Mutational analysis of a minibinder against 6-phosphofructokinase

The surface that the binder covers on the glycolytic enzyme 6-phosphofructokinase comprises a helix bearing both hydrophobic and acidic side chains, the loop and strand that follow it, and segments near both ends of the target chain. The binder is a helical protein of 70 residues. Every structure and every effect on binding described here comes from computation, and none from experiment.

Target sequence, which may represent a single domain of the enzyme: MPNKIKKIGVFTSGGDSPGMNAAIRSVVRSCAYYNIECIGIYRGYEGLMEGDFESMDARSVKGIINKGGTILKSARSTEFRTKEGRQKAYDQLNKAGIDALVAIGGDGTFTGALVFNEEFGFPVMVFQELSIMILLERLIH

Starting binder sequence: SREERNRQLVKSIAGLYARADPEQQQNILKELPDKEEIRQMLRVALKVARKKGSASAKNLEMLLEALDAQ

The predicted pose of the binder on its target:
């Protein structure tokens, strides 16, 4: 299996909070700058399990800072709390060839990321961990 | 908690490292801040991951070995 980081998924999870669209824009633009494909995942962990994905580039995030809420939406997922739901999410990621995730959200989002990484060893970077984003940018250099 | 966040941080870095090609891996190692602190966080995270039977244990081992070889 080729080992190279080429495709990253991004989602917002948890309650609507200020700055989510700015965070999405930052991730998408960083990916575009470093020629890494960025996949927007709609409705947080729910859309992840469903494969509700859209390829994103700088045009996708133009002018979104002033929009309320999050352009990727957010939804709570009771199914993701089950191992079966998390397996669905992992299968969707592998099917789409997504190498890592960026999760934008608060404590509930962090908890989901922790469990998911623990079960699958799959990197889920929570936006509050900005140093990981810097390392990601360096991967293409 | 701070400890949980530290463990998640190094698990994520290790996951990236394990999926990276050799050039990307070298960039990760080169750009890690506070390598001694990261190494200690990895040791703590690895002990926890082994105890739980976590899938992240192999990733953590790989990154820790790479840092120890520098």
């Amino acid at each position: 299996m080729p080992n190279k980081i080429k495709k990253i998924g991004v989602f917002t999870s948890g309650g609507d909070s200020p700055g989510m669209n700015a965070a999405i824009r930052s991730v998408v633009r960083s990916c575009a700058y470093y020629n890494i494909e960025c996949i927007g995942i709609y409705r947080g962990y729910e859309g992840l399990m469903e494969g509700d994905f859209e390829s994103m580039d700088a045009r996708s995030v133009k002018g979104i800072i002033n929009k309320g809420g999050t352009i990727l939406k957010s939804a709570r997922s009771t199914e993701f709390r089950t191992k079966e739901g998390r397996q669905k999410a992992y299968d969707q990621l592998n099917k789409a060839g997504i190498d890592a995730l960026v999760a934008i959200g608060g404590d509930g989002t962090f908890t989901g990321a922790l469990v998911f990484n623990e079960e699958f060893g799959f990197p889920v970077m929570v936006f509050q961990e900005l140093s990981i984003m810097i390392l990601l940018e360096r991967l293409i250099h | 908690s701070r400890e949980e966040r530290n463990r998640q941080l190094v698990k994520s870095i290790a996951g990236l490292y394990a999926r990276a090609d050799p050039e990307q891996q070298q960039n990760i190692l080169k750009e890690l801040p506070d390598k001694e602190e990261i190494r200690q966080m990895l040791r703590v995270a690895l002990k926890v991951a082994r105890k739980k039977g976590s899938a992240s244990a192999k990733n953590l081992e790989m990154l820790l070995e790479a840092l120890d070889a520098q």

Each round applies one or more mutations to the incumbent, the best design up to that point. Mutations always refer to the binder.

In round 1, with R19T+A20S+Q24G, predicted affinity falls sharply. In the incumbent, binder Arg19 lies against target Phe122 and Pro123 and hydrogen bonds to the backbone at Lys4 and Gly121. Binder Gln24 touches target Lys4, Ile5 and Leu139 and bonds to the Ile5 backbone, while binder Ala20 only grazes the surface. The variant cannot be placed reliably on the target. Shortening two well-engaged side chains is a plausible cause, although the mutations are not separated.

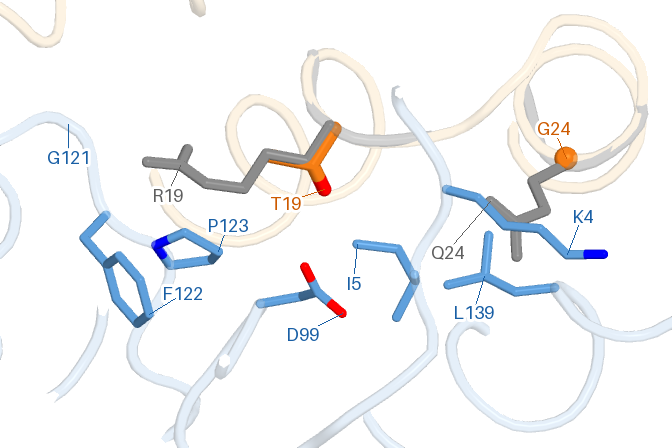
R19T and Q24G overlaid on the incumbent's pose near target Lys4, Ile5, Phe122 and Pro123, with old side chains in gray, new ones in orange and target residues in blue. Throughout, dashed lines are the polar contacts of just the one model drawn; the text follows the consensus of the predictions, so the two can differ.

With D21L in round 2, the binder likely ranks far below the incumbent. Binder Asp21 sits in a loop, where it pairs its backbone with that of target Asn3 and rests against target Lys4. No dependable binding mode emerges for the variant. Short polar residues often stabilize the turn into a helix, and a bulkier, nonpolar leucine may disturb that geometry.

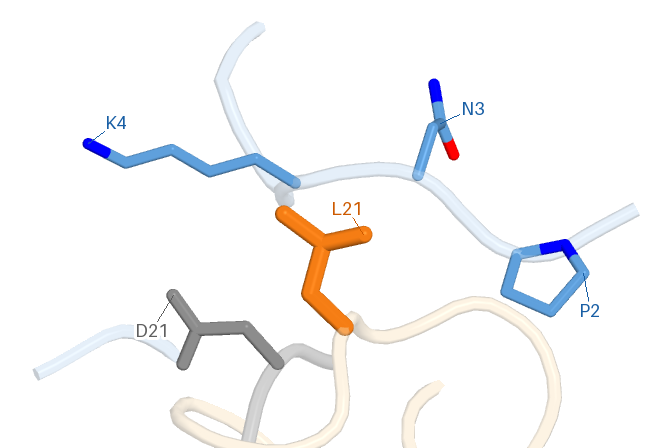
D21L beside target Pro2, Asn3 and Lys4.

The computed reading of I28W+S56Q, in round 3, is probably a large loss in affinity. Binder Ile28, in helix 2, makes a hydrophobic contact with target Leu139, and binder Ser56 lies just within reach of target Asn117, Glu118 and Gly121. Both replacements are larger and could crowd the interface, but the variant's position is too uncertain to locate a clash.

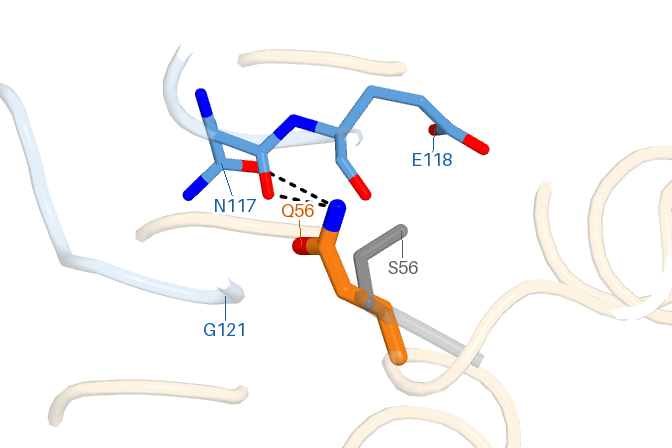
S56Q with target Asn117, Glu118 and Gly121.

In round 4, with E4A+R19K+V44A, modelled affinity drops. In the incumbent, binder Glu4 leans on target Phe110, whereas binder Val44 has no lasting contact with the target. Lysine preserves the charge of binder Arg19 but lacks its flat, hydrogen-bonding guanidinium group. That difference may matter, though with three mutations and no well-defined complex the cause remains open.

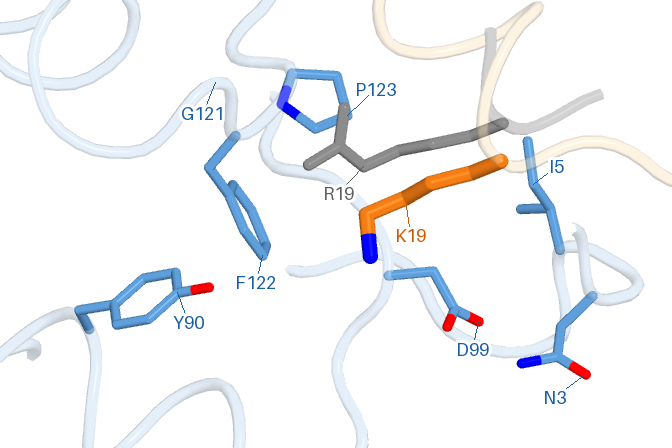
R19K among target Tyr90, Asp99, Gly121, Phe122 and Pro123.

With D21S+Q24R+A55I, the round 5 design is expected to rank well below the incumbent. The mutations affect three binder residues that bond to target backbone: Asp21 to Asn3, Gln24 to Ile5, and Ala55 to Glu118. Ala55 also sits against target Phe120. The new contacts cannot be assigned, but a long cation at position 24 or a branched side chain in the loop at 55 could disrupt these close approaches.

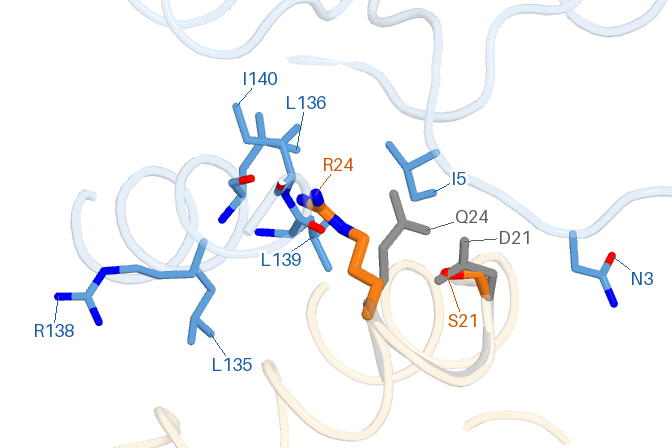
Q24R and D21S superimposed on the incumbent's pose, with target Asn3, Ile5, Arg138 and Leu139.

For S12F+A20P in round 6, the prediction points to much weaker binding. Binder Ser12, in helix 1, hydrogen bonds to the backbone of target Val124, so the helix runs close to the target strand. Phenylalanine may not fit there, and proline restricts the loop backbone at binder position 20. Either could explain why the variant finds no settled placement.

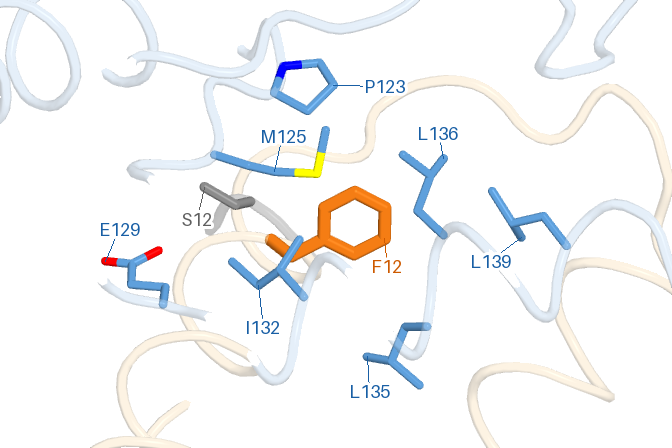
S12F laid onto the incumbent's pose, near target Pro123, Met125, Ile132 and Leu135.

In round 7, with Q24L, computed affinity declines. Leucine could in principle keep the nonpolar contacts of binder Gln24 with target Ile5 and Leu139, but its side chain cannot hydrogen bond to the Ile5 backbone. The bound geometry becomes uncertain, and this single mutation suggests that the glutamine amide contributes more than bulk.

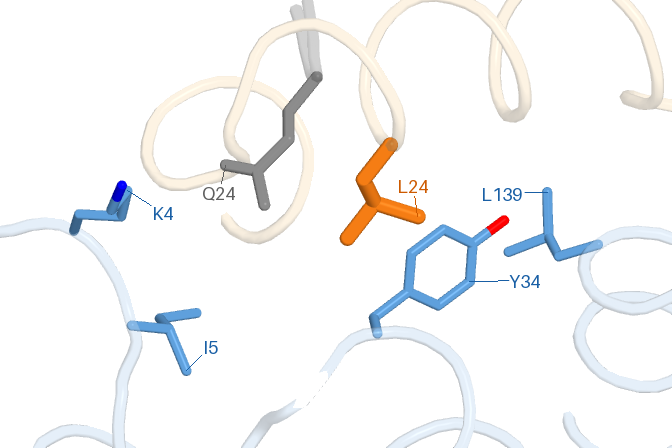
Q24L with target Lys4, Ile5, Tyr34 and Leu139.

With L9D+A20F+E31D in round 8, the binder likely stands far behind the incumbent. Binder Leu9 originally meets target Ile132, and binder Glu31 forms a salt bridge with target Arg138. The variant puts a charge at a hydrophobic contact, adds a ring at position 20 and shortens the acid at 31. Any of these could contribute, and there is no trustworthy model of the complex to distinguish them.

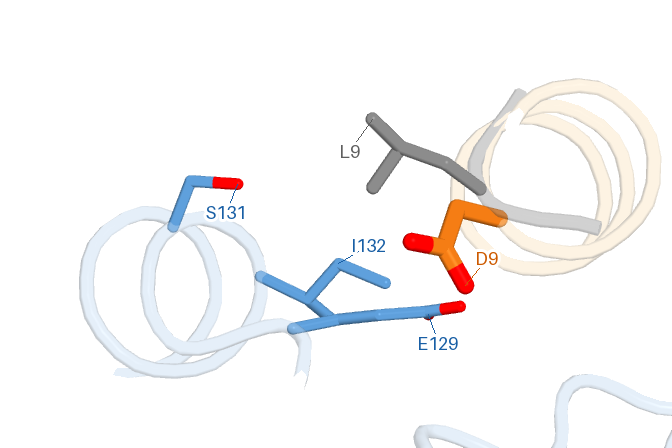
L9D overlaid on the incumbent's pose beside target Glu129, Ser131 and Ile132.

The reading of E31T in round 9 is probably no real difference in predicted affinity. Binder Thr31 still lies against target Arg138, although the salt bridge is gone. The charge pair therefore seems to add little, as is common where water competes for both partners. The incumbent is retained.

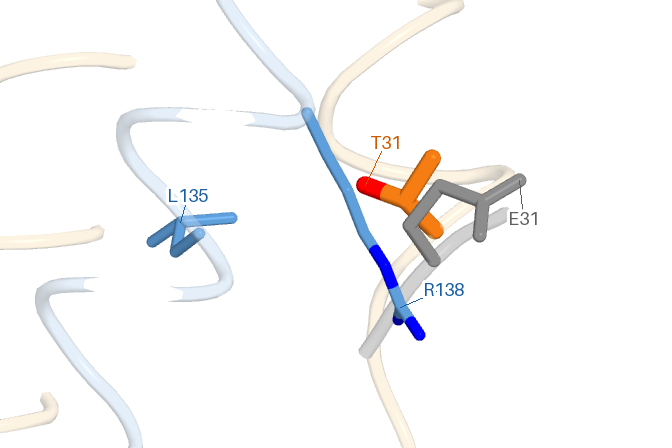
E31T next to target Leu135 and Arg138.

In round 10, with R19H+I28Y+A55N, expected affinity falls steeply. Histidine lacks the reach of binder Arg19 along target Gly121 to Pro123. Tyrosine and asparagine bring size and polarity to places where binder Ile28 and Ala55 meet the hydrophobic target residues Leu139 and Phe120, respectively. The variant has no clear docking position, and the loss cannot be assigned to one mutation.

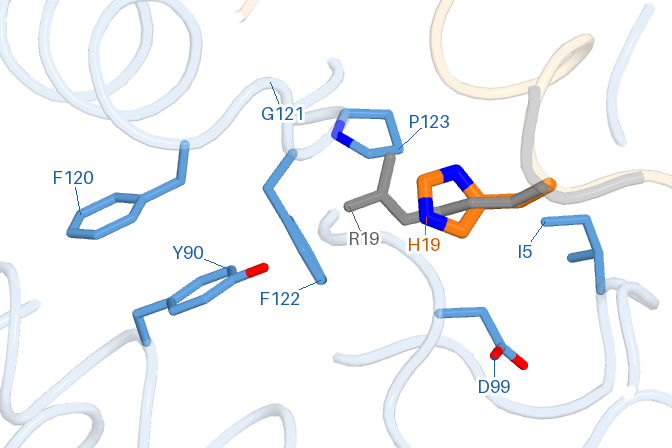
R19H superimposed on the incumbent's pose, with target Asp99, Gly121, Phe122 and Pro123.

With D21S, the round 11 design likely ranks alongside the incumbent, which stays in place. Binder Ser21 keeps both the backbone hydrogen bond to target Asn3 and the contact with target Lys4. Taken with D21L, this suggests that the loop needs a small or polar residue but can do without the charge. It also makes D21S an unlikely sole cause of the loss in round 5.

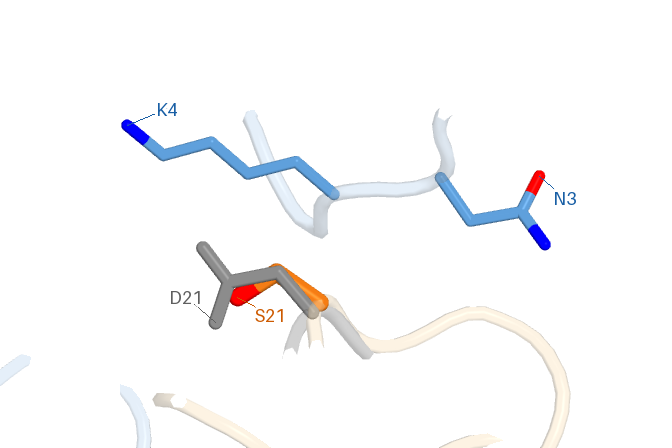
D21S beside target Asn3 and Lys4.

For R19F+K52L in round 12, the calculation indicates a probable large loss in affinity. Phenylalanine offers none of the side-chain hydrogen bonding of binder Arg19, and leucine cannot reproduce the salt bridge from binder Lys52 to target Glu118. Losing either polar group may be responsible, but the variant's contacts are unresolved.

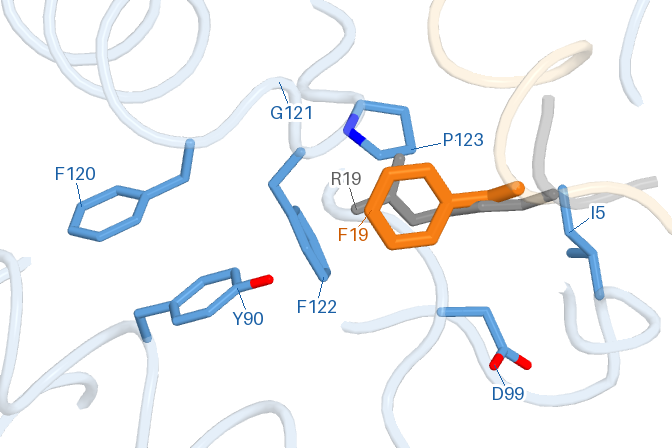
R19F among target Ile5, Tyr90, Phe122 and Pro123.

In round 13, with R5K+E23L, predicted affinity stays about where it was, and neither mutation is kept. Binder Lys5 remains against target Phe110 but loses the salt bridge that arginine makes with target Asp107. Binder position 23 has no persistent contact before or after. Elsewhere, binder Gln8 and Asn27 gain packing with target Ala113 and His141, while binder Leu9, Ile13 and Leu16 lose it with target Ile132, Leu135 and Met125. These shifts may offset one another or may each be minor.

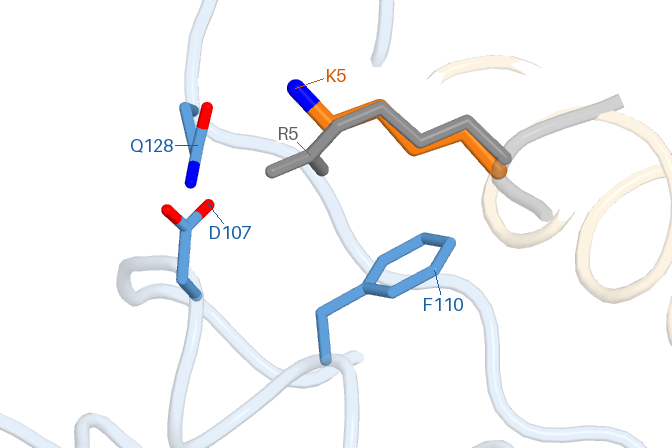
R5K with target Asp107, Phe110 and Gln128.

With E31N in round 14, the binder likely ranks above the incumbent, and it takes its place. Binder Asn31 stays against target Arg138 and exchanges the salt bridge for a hydrogen bond to that residue's backbone, while binder Leu16 loses contact with target Met125. Since threonine also removes the charge and brings no gain, the new backbone bond is the more plausible source of the improvement.

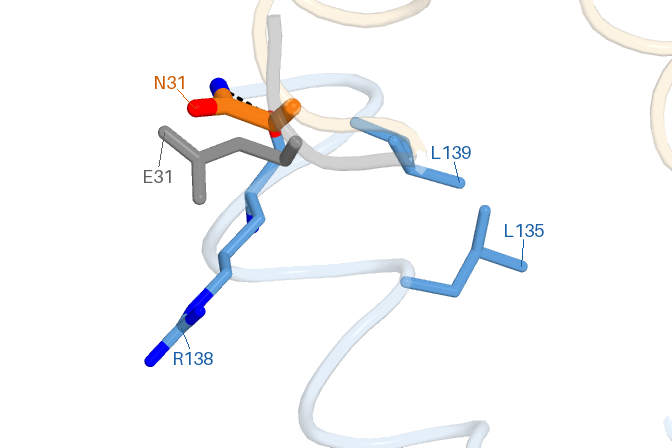
E31N near target Leu135, Arg138 and Leu139.

The computed reading of A20Y, made on the E31N design in round 15, is probably a severe loss in affinity. Binder Ala20 only brushes target Pro2, Asn3 and Ile5, yet with tyrosine the complex is no longer well defined. A lightly contacting residue need not have room to grow, and a ring here may displace the neighboring backbone bonds made by binder Arg19 and Asp21.

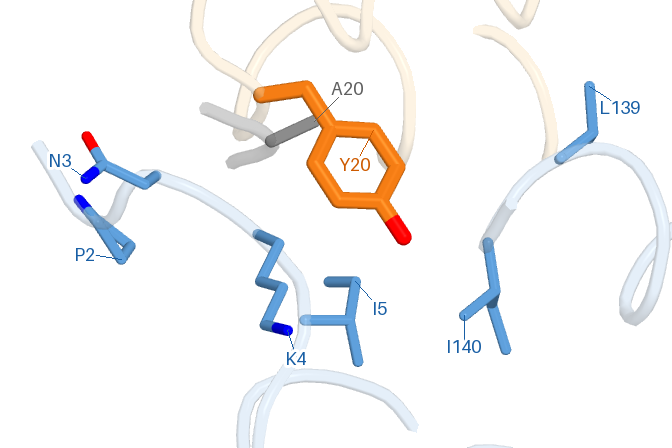
A20Y with target Pro2, Asn3, Lys4, Ile5 and Leu139.

In round 16, with K11D+S12G, modelled affinity rises sharply, and the variant becomes the incumbent. Binder Asp11 touches target Asn117 as lysine does, but lies near the like-charged target Glu118. Binder Gly12 gives up serine's bond to target Val124 and only skims the strand. Elsewhere, binder Arg7 gains a salt bridge to target Glu118, and binder Glu4 and Gln8 reach target Leu114 and Val126. Binder Gln24 loses its contact with target Lys4, and binder Ser54 its bond to target Glu118. The local changes alone do not explain the gain. Glycine may let helix 1 seat more favorably, but neither mutation is tested alone.

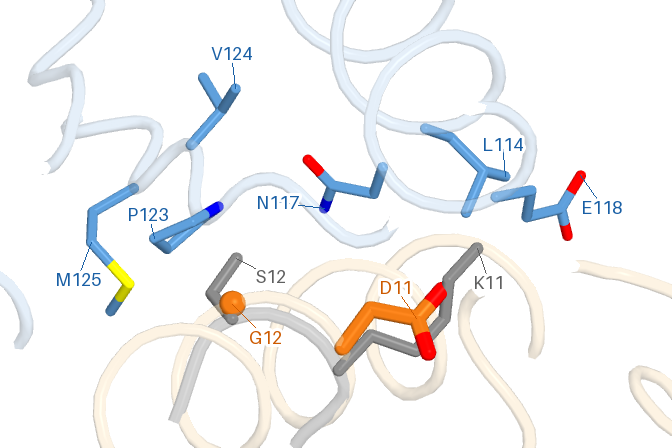
K11D and S12G facing target Asn117, Glu118, Pro123, Val124 and Met125.

With D11Y+E37K+V44A, the round 17 design is predicted to outrank the incumbent, and all three mutations are carried forward. Binder Tyr11 lies across target Leu114, Asn117 and Glu118 and hydrogen bonds to Glu118, replacing the close approach of two acids. Binder Gln8 gains a hydrogen bond to target Asn117, and binder Ser54 regains its bond to the Glu118 backbone. Binder Ser56 trades a bond to the backbone of target Glu118 for one to that of Asn117. Binder positions 37 and 44 make no sustained target contact, so tyrosine offers the most direct explanation, although its effect is not isolated.

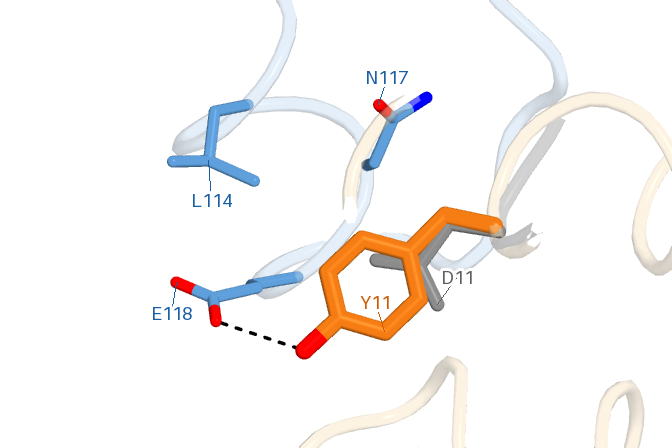
D11Y against target Leu114, Asn117 and Glu118.

The best design overall is that of round 17. It differs from the start by K11Y+S12G+E31N+E37K+V44A and is predicted to bind far better, with a confidently modelled interface.

Final binder sequence: SREERNRQLVYGIAGLYARADPEQQQNILKNLPDKEKIRQMLRAALKVARKKGSASAKNLEMLLEALDAQ

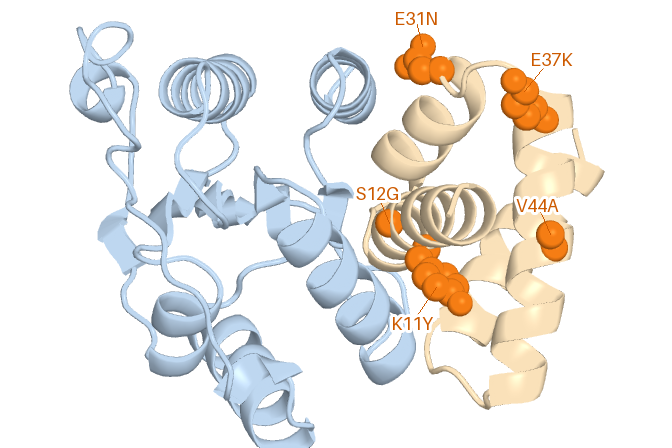
The whole final complex, with the target in pale blue, the binder in pale orange and side chains that differ from the start as orange spheres.

The predictions favor a binder that combines packing on the target helix with hydrogen bonds to accessible target backbone. In binder helix 1, Glu4, Arg5 and Gln8 together cover target Phe110 and Leu114, and Arg7 pairs with target Glu118. The best combination has an aromatic hydrogen bond donor at binder position 11 and glycine at 12. Further along the binder, the preferred residues are arginine at 19, alanine at 20, a small polar residue at 21, glutamine at 24, a compact aliphatic side chain at 28 and asparagine at 31, although the evidence at 19 and 28 comes only from combined mutations. Binder Lys52, Ser54, Ala55, Ser56 and Asn59 hold the target segment from Asn117 to Gly121.

The computed results argue most directly against a large ring at binder position 20 and against leucine at 21 or 24. More tentatively, they disfavor replacing Arg19, adding bulk at 12, 28 or 55, and placing a charge at 9. The salt bridges to target Asp107 and Arg138 appear dispensable, whereas side-chain amides that reach the target backbone appear worth keeping.